# Minibinder against the Mini-circle protein: reading the interface

This site set a mixed chemical problem. Greasy and aromatic side chains lay beside histidines, and around them ran loops rich in acids, with an arginine among them. A binder had to bury nonpolar surface in some places and place charge precisely in others, often within one helix turn.

The target was the Mini-circle protein from Actinomycetes, and the binder was a three-helix minibinder of 63 residues. Structures and outcomes alike were computed by a structure prediction model; nothing here was measured in the lab.

Target sequence: MSESTPPWEPPKHGTDTEQVLASIERMRATFRWKADGLDAPALAHRVGASALTLGGLLKHLAIVEDHYFTNLFAGEGYPAVWGELGHDESEDWEFRTAATDSPEVLYDLYDEAVERSRSAIAKVLVAGDLDQRVDMGRPEWQPSLRAVLCGLIEEYGRHTGHADLIREDIDGRVGEDPPSHWRTRIFPAA

Starting binder sequence: MPKEIDYEGMTRDEARRAFFLFLMNPTRDDPREILDRNLSEFGRRFGVDEDDLMEDFIRRPFR

Predicted starting complex, target first:
């Protein structure tokens, strides 16, 4: 049976904006699939000496999403949920604390951060293109949306590679792509 | 609401946390002057380059 193109499949060609945003969406999907459908022990599972866990990565990437798009580009500040959870800006806070968060909390933190990011990016792109810069005063503090999106592709690539190994150790899930019928909150049925 | 930060009595780590929390809670009405003052006072008090501190915040220092 012929199947429709999954929502995370990037187009073969398009504008810079279309291609970069499609890459980000694909990375969100592939990462989220590797973290998907796990209970609290599995989300706290560690490999070797590393402190990385899938629960910690969900929390970490949620903070990364909110930091760049909701706070820096949209200027809306960090969502209140981070303060409610006791975010203290220590370097490893999300990984230390994720082990005691419920799966529902961890998935909601990530999924809601992605939803906020999509809304923030859409608003920013109404006014201009990828060369728009963060308004933090001095020019040296003003990364462009393009630079941030490229950095986020790198961030997701690194951490999805971590997620691949952690997930494989938990239940043997391997492969790059979600099944074509896979859906979740941030990639719902059409 | 973020306002001028009094760093007196804070360690460098406590002051850095306070400054980052200020940057995480902007309002549309905060004068740029307050950011400049909070930043310059941090740099002066702790001997830290202002651009380095801002770069640490802007770059995702979490991992």
């Amino acid at each position: 049976m012929s199947e429709s193109t999954p929502p995370w499949e990037p187009p073969k060609h398009g504008t810079d904006t279309e291609q970069v945003l499609a890459s980000i969406e694909r990375m969100r999907a592939t990462f989220r699939w590797k973290a998907d459908g796990l209970d609290a022990p599995a989300l706290a599972h560690r490999v070797g000496a590393s402190a990385l866990t899938l629960g910690g990565l969900l929390k970490h990437l949620a903070i990364v999403e909110d930091h760049y798009f909701t706070n820096l580009f949209a200027g809306e500040g960090y969502p209140a949920v981070w303060g409610e959870l006791g975010h203290d800006e220590s370097e490893d806070w999300e990984f230390r604390t994720a082990a005691t968060d419920s799966p529902e909390v961890l998935y909601d933190l990530y999924d809601e951060a992605v939803e906020r990011s999509r809304s923030a990016i859409a608003k920013v792109l109404v006014a201009g293109d990828l060369d728009q810069r963060v308004d933090m005063g001095r020019p040296e503090w003003q990364p462009s949306l393009r630079a941030v999106l490229c950095g986020l592709i790198e961030e997701y690539g690194r951490h999805t590679g971590h997620a691949d190994l952690i997930r494989e150790d938990i239940d043997g899930r391997v492969g790059e792509d979600p099944p074509s019928h896979w859906r979740t909150r941030i990639f719902p049925a059409a | 609401m973020p306002k001028e930060i009094d760093y007196e009595g804070m360690t460098r780590d406590e002051a850095r946390r306070a400054f980052f929390l200020f940057l995480m809670n902007p309002t549309r009405d905060d004068p740029r002057e307050i950011l400049d003052r909070n930043l310059s006072e941090f740099g002066r008090r702790f001997g830290v380059d202002e651009d380095d501190l801002m770069e640490d915040f802007i770059r995702r220092p979490f991992r």

In the starting model, the binder's first helix ran along the target's Y78 and H87 to S90. Its second helix reached D135 and W141, and its third lay over H67, M136, R138 and W141. Each design below was compared with the best design so far, which at first was the starting binder.

## The C-terminal tail

The first design carried R60Y. Binder residue R60 sat in the tail after the third helix, where it only grazed the target's H67. R60Y was expected to come out behind the best design so far, so R60 stayed. The model placed Y60 too uncertainly to read any contacts from it. The likely cost was the arginine's positive charge, on a side of the target that holds several acids.

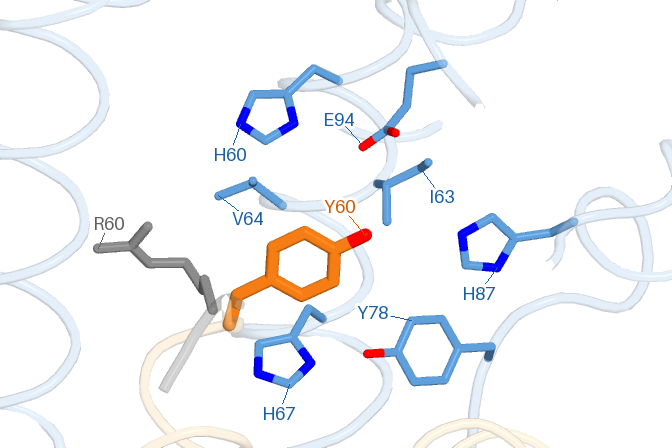
Close-up of R60Y, with the old side chain in gray, the new one in orange and target residues including H60, H67, H87 and E94 in blue. Here and below, any dashes link polar atoms that lie close in one sampled model; the text counts only contacts that most of the models share.

The next design tested R63Y at the binder's final residue, where R63 rested against the target's H60. Once R63Y was introduced, the predicted interaction persisted about unaltered, and the substitution was not kept. Y63 made only light contacts, with H60, E91, F95 and R158. One loose set of contacts had apparently replaced another.

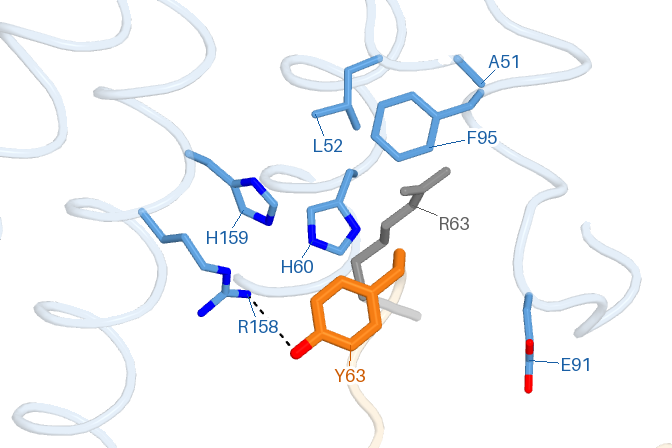
Close-up of R63Y with target residues including H60, E91, F95 and R158.

## The first helix beside Y78 and E89

M24A came next. M24, near the end of the first helix, paired backbone to backbone with the target's Y78, and its side chain lay against Y78, H87 and E89. The model's verdict on M24A was improved binding, and A24 was carried forward. The pairing with Y78 survived, as did contact with that residue, while H87 and E89 were released. The binder's R17 now lay against E89 and S90, though it lost its hydrogen bond to the backbone of D88. A smaller side chain may have suited this crowded stretch better.

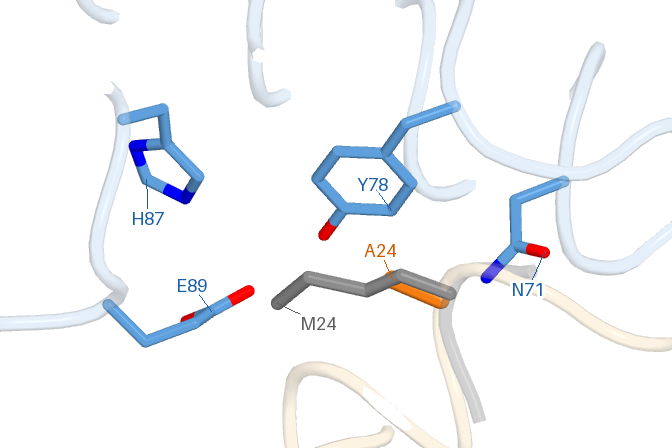
Close-up of M24A with target residues N71, Y78, H87 and E89.

R17Y then changed that same arginine, which was in contact with the target's E89 and S90. Under R17Y, predicted binding was worse, and R17 was retained. Y17 was not idle: it hydrogen-bonded to the backbone of H87 and touched D88 and E89. Elsewhere, A24 lost its backbone pairing with Y78, and R32 lost a hydrogen bond to the backbone of M136. Tyrosine brings no positive charge to this acidic stretch, which probably mattered.

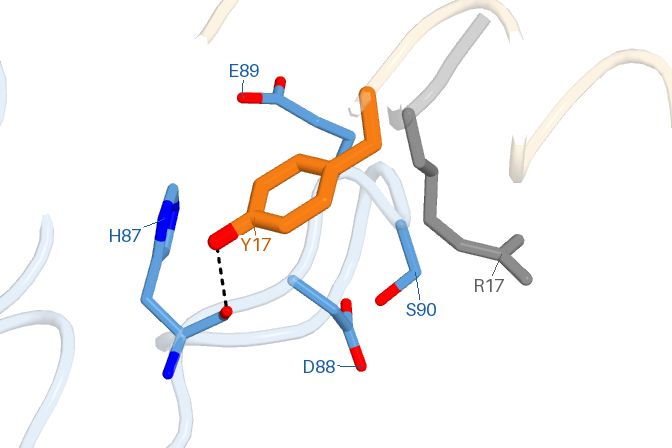
Close-up of R17Y with target residues H87, D88, E89 and S90.

## The W141 patch and the helices around it

M54A moved to the third helix, where M54 lay against the target's M136 and W141. The effect of M54A on computed binding was strongly detrimental, so the methionine stayed. No dependable placement emerged for A54. Alanine is much smaller, and it probably left too little nonpolar surface to cover M136 and W141.

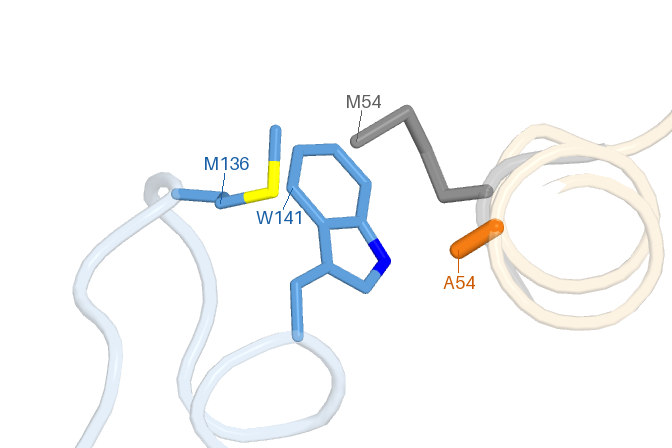
Close-up of M54A, the variant laid onto the earlier design's pose, with target residues M136 and W141.

With F20Y, attention returned to the first helix, where F20 packed against the target's E89. Per the model, binding after F20Y moved downward relative to the best design so far, which kept F20. Contacts for Y20 could not be read with confidence, so they do not explain the result. The one chemical difference is a polar hydroxyl, which this spot seemingly could not use.

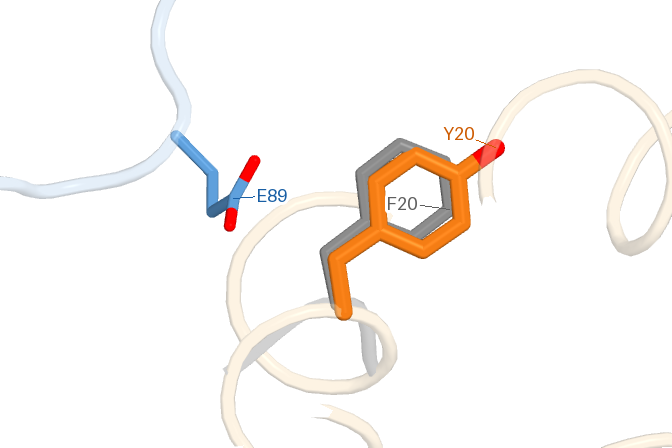
Close-up of F20Y with target residue E89.

Another design paired R17Y with L35W. R17 still touched E89 and S90, while L35, on the second helix, made only slight contact with the target's M136. The pair was expected to come out far behind the best design so far, and neither substitution was kept. Neither new side chain had a trustworthy position. R17Y alone had been predicted worse by a smaller margin, so the bulky W35 probably added to the loss.

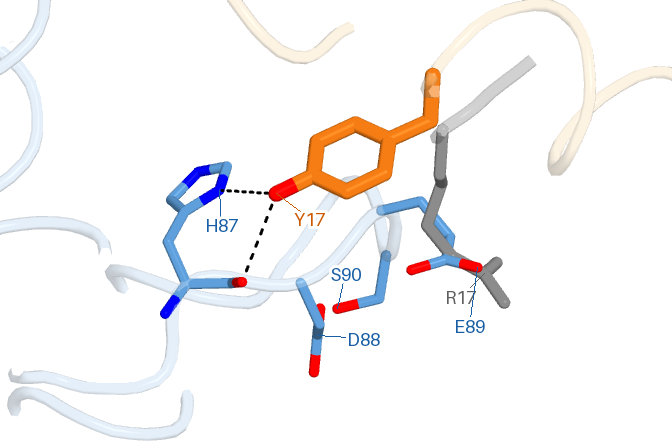
Close-up of R17Y with target residues H87, D88, E89 and S90.

## H67, D135 and the second and third helices

L21M and F57Y were introduced together. L21, on the first helix, packed on the target's E89. F57, on the third, lay against H67 and hydrogen-bonded to it through its own backbone. Once L21M and F57Y were introduced, the predicted interaction held at about the same strength, and the earlier residues stayed. M21 still covered E89, and Y57 kept its ties to H67 while adding a hydrogen bond to N71. R32 lost one to the backbone of M136. Both substitutions were mild, one nonpolar chain for another and one aromatic ring for another.

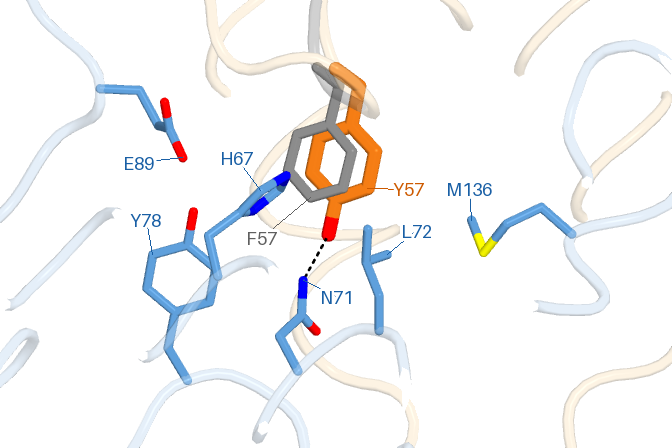
Close-up of F57Y with target residues including H67, N71, L72 and Y78.

R32N and F57L formed the following pair. R32, on the second helix, made a salt bridge with the target's D135, hydrogen bonds to the backbones of D135 and M136, and contact with M136. F57 held H67 as before. The verdict on R32N with F57L was strongly reduced binding, by prediction, and both were dropped. The model settled on no clear position for either residue. One substitution removed a charge facing an acid and the other removed an aromatic ring, but this design cannot divide the blame.

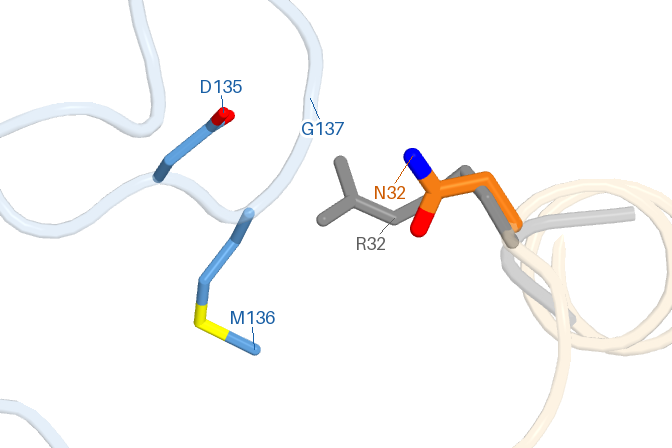
Close-up of R32N, the variant laid onto the earlier design's pose, with target residues D135, M136 and G137.

L39F altered a second-helix leucine that packed on the target's W141. Under L39F, predicted binding was far worse, and L39 remained. F39 had no reliably modelled contacts. Phenylalanine is also nonpolar, so greasiness was not what changed; its larger, rigid ring probably fit poorly there.

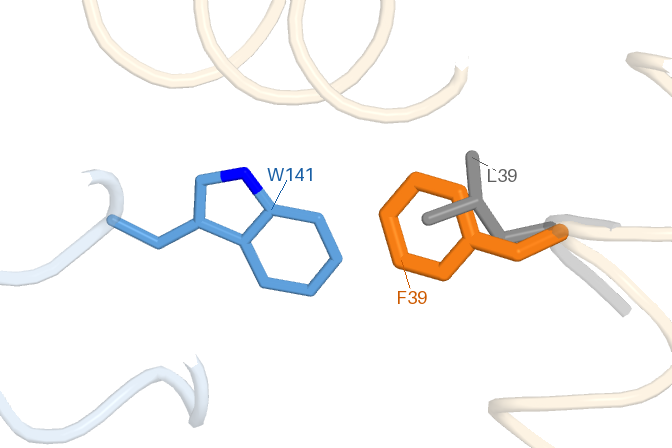
Close-up of L39F with target residue W141.

R32K and P61R were then combined. R32 had the D135 and M136 contacts described above, whereas P61, in the tail, had no lasting contact with the target. The effect of the pair on predicted binding was favorable, and both K32 and R61 were carried forward. The contacts do not account for the gain. K32 held nothing steadily, R61 only brushed H60 and E155, and M54 lost its contact with M136. L23 did gain a hydrogen bond from its backbone to N71. Which substitution helped remains unknown.

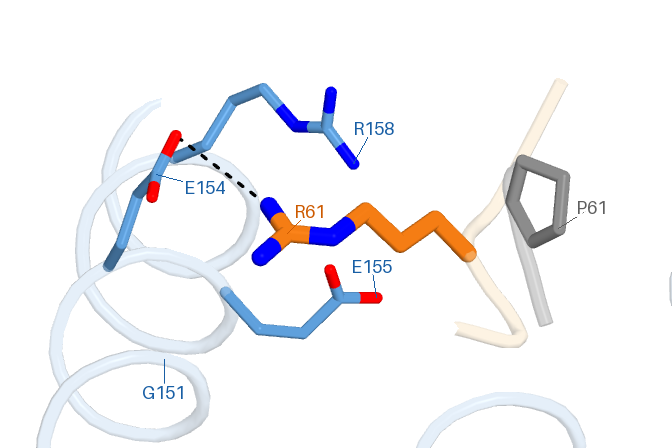
Close-up of P61R with target residues G151, E154, E155 and R158.

## The loop after the first helix

P26R fell in the loop joining the first two helices, where P26 sat against the target's G77. Per the model, binding after P26R moved sharply upward relative to the best design so far, and R26 was carried forward. R26 itself touched N71, E76, G77 and M136 only lightly. Nearby, R28 gained a hydrogen bond to the backbone of A74 and a backbone pairing with G75, and L21 reached H87, while L23 lost its bond to N71. A positive charge close to E76 is a plausible part of the gain, along with R28's firmer hold.

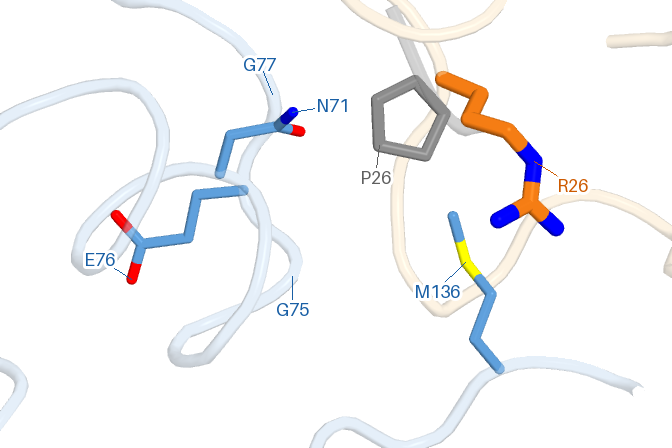
Close-up of P26R with target residues N71, G75, E76, G77 and M136.

## Return to the helices and the tail

L21P altered the middle of the first helix, where L21 now packed on the target's H87, D88 and E89. The L21P design was expected to come out far behind the best design so far, so leucine stayed. P21 touched only E89, and R17 lost its contacts with E89 and S90. D51 gained contact with E140, which evidently did not compensate. Proline fits poorly inside a helix, so the damage probably spread beyond one side chain.

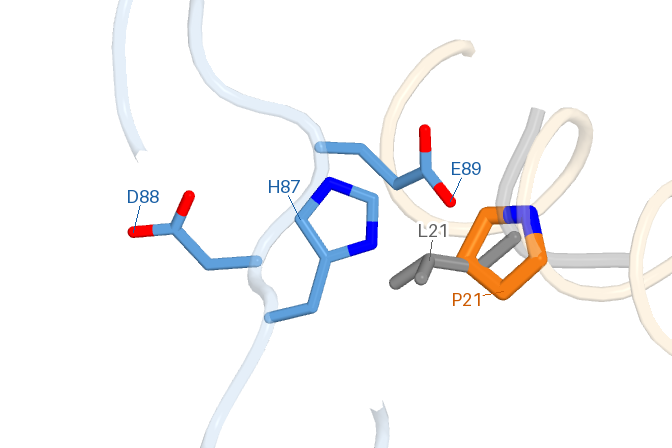
Close-up of L21P with target residues H87, D88 and E89.

K32R and F57W were tested as a pair. K32 by now made a salt bridge with the target's D135, and F57 still held H67. Once K32R and F57W were introduced, the predicted interaction stayed about as strong as before, and neither was adopted. R32 hydrogen-bonded to the backbone of M136 instead, while W57 kept H67 and also touched Y78. Position 32 had kept its positive charge and position 57 its aromatic character, which may be why little changed.

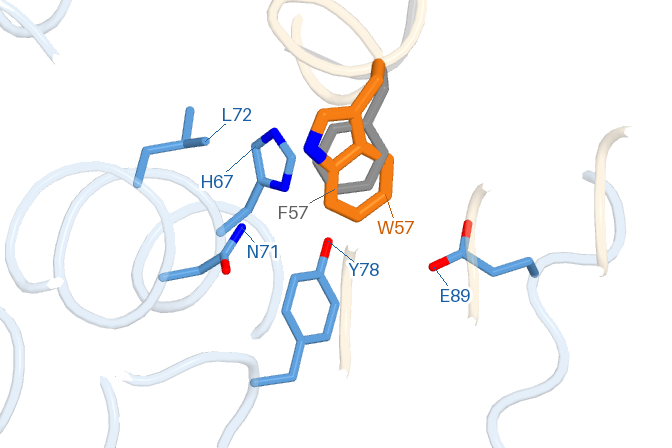
Close-up of F57W with target residues including H67, N71, L72 and Y78.

M54A reappeared, this time with R63F. M54 lay against M136 and W141, and R63 had formed a salt bridge with the target's D92. The verdict on M54A with R63F was strongly reduced binding, again by prediction, and both were rejected. A54 kept W141 but not M136, F63 moved onto L52 and F95, and D51 lost its links to R138 and W141. Since M54A alone had been similarly harmful in an earlier background, it probably explains much of the drop; the share due to R63F is unknown.

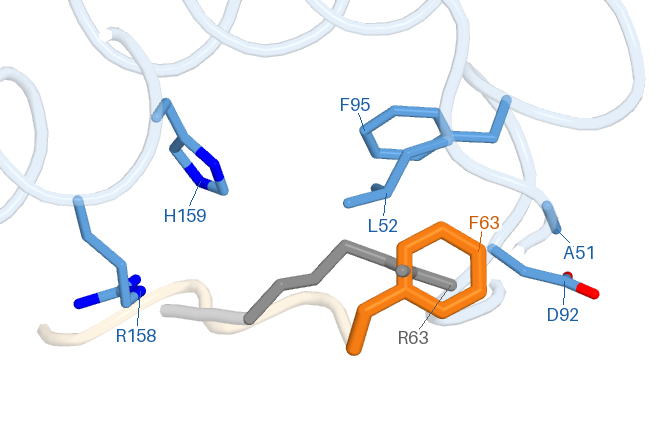
Close-up of R63F with target residues including L52, D92, F95 and R158.

R17L offered a nonpolar replacement for R17, which hydrogen-bonded to the backbone of D88 and lay against E89 and S90. Under R17L, predicted binding was far worse, and arginine was kept. L17 still touched E89 and S90, but the bond to D88 was gone, and L21 no longer reached H87. Contact alone was apparently not enough here; leucine has neither the charge nor the polarity to satisfy this acidic edge.

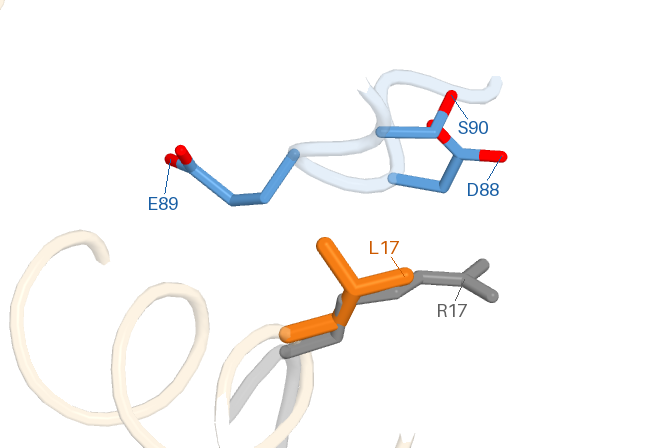
Close-up of R17L with target residues D88, E89 and S90.

R60E reversed the charge at R60, which now packed on I63 and H67 and made a salt bridge with the target's E89. The effect of R60E on predicted binding was strongly detrimental, and R60 stayed. E60 could not be placed with confidence. A negative side chain near E89 would be expected to repel it, where arginine had attracted it.

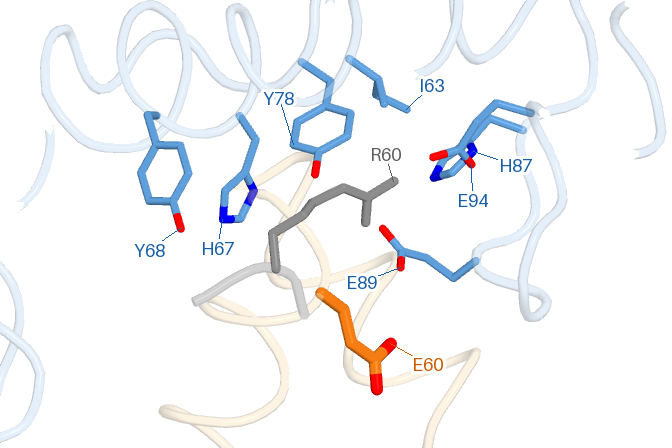
Close-up of R60E, the variant laid onto the earlier design's pose, with target residues including I63, H67, E89 and E94.

L23D put an acid on the first helix in place of L23, which merely skimmed the target's N71. Per the model, binding after L23D moved sharply downward relative to the best design so far, and L23 was retained. D23 had no dependable contacts, so the mechanism is open. Exchanging a nonpolar side chain for a negative one is the likeliest source of trouble.

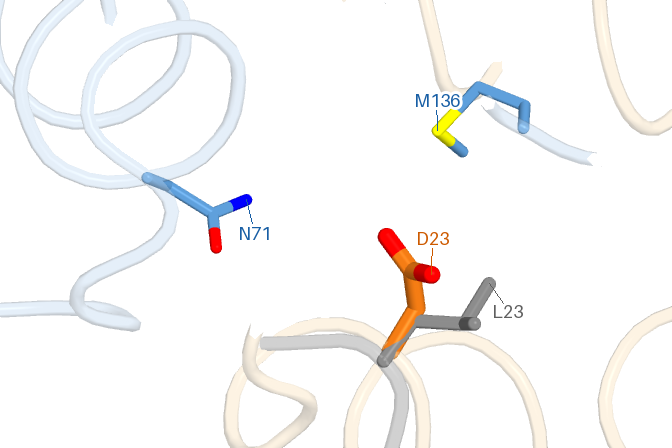
Close-up of L23D with target residues N71 and M136.

## The best design overall

The best design overall was the one completed by P26R, carrying M24A, P26R, R32K and P61R together. It was predicted to bind far better than the starting binder, with a confidently modelled interface.

Final binder sequence: MPKEIDYEGMTRDEARRAFFLFLANRTRDDPKEILDRNLSEFGRRFGVDEDDLMEDFIRRRFR

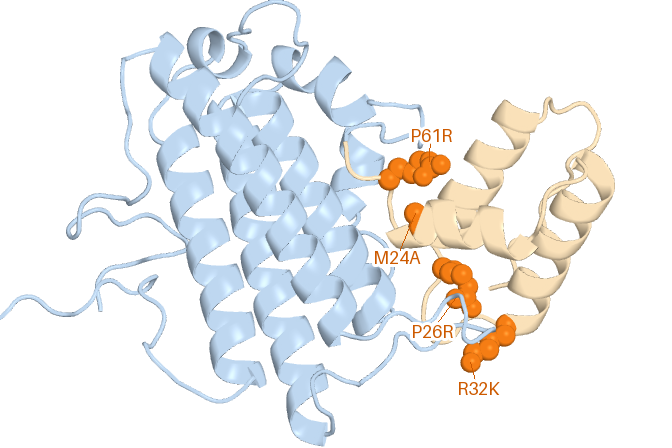
The whole final complex, with the target in pale blue, the binder in pale orange and the side chains that differ from the start as orange spheres.

## What this target wants from a binder

The predictions favor positive charge facing the acidic loops. Arginine suited position 17, beside D88 and E89, where tyrosine and leucine both lost ground. It also suited position 60, near E89, where tyrosine was worse and glutamate far worse. Arginine at 26, close to E76, came with the largest gain. At 32, opposite D135, lysine and arginine both appeared in good designs, while asparagine was seen only in a failed pair. Arginine at 61 arrived with K32, so its own value is unproven.

Around W141, the predictions favor nonpolar side chains of the right size: methionine at 54, not alanine, and leucine at 39, not phenylalanine. Position 57, against H67, accepted phenylalanine, tyrosine or tryptophan, though the latter two were tried only alongside other substitutions. Leucine there failed in company with R32N, so the need for an aromatic ring is likely, not settled.

On the first helix, the predictions favor a small residue at 24, phenylalanine over tyrosine at 20, and a nonpolar residue at 23 rather than aspartate. Position 21 should avoid proline; methionine seemed tolerable there, in a paired test. Position 63 looked more forgiving, since tyrosine roughly matched arginine before the later substitutions were in place. The main things to avoid are negative charge near the target's acids, a helix-breaking proline, and lost or misshapen nonpolar cover over M136 and W141.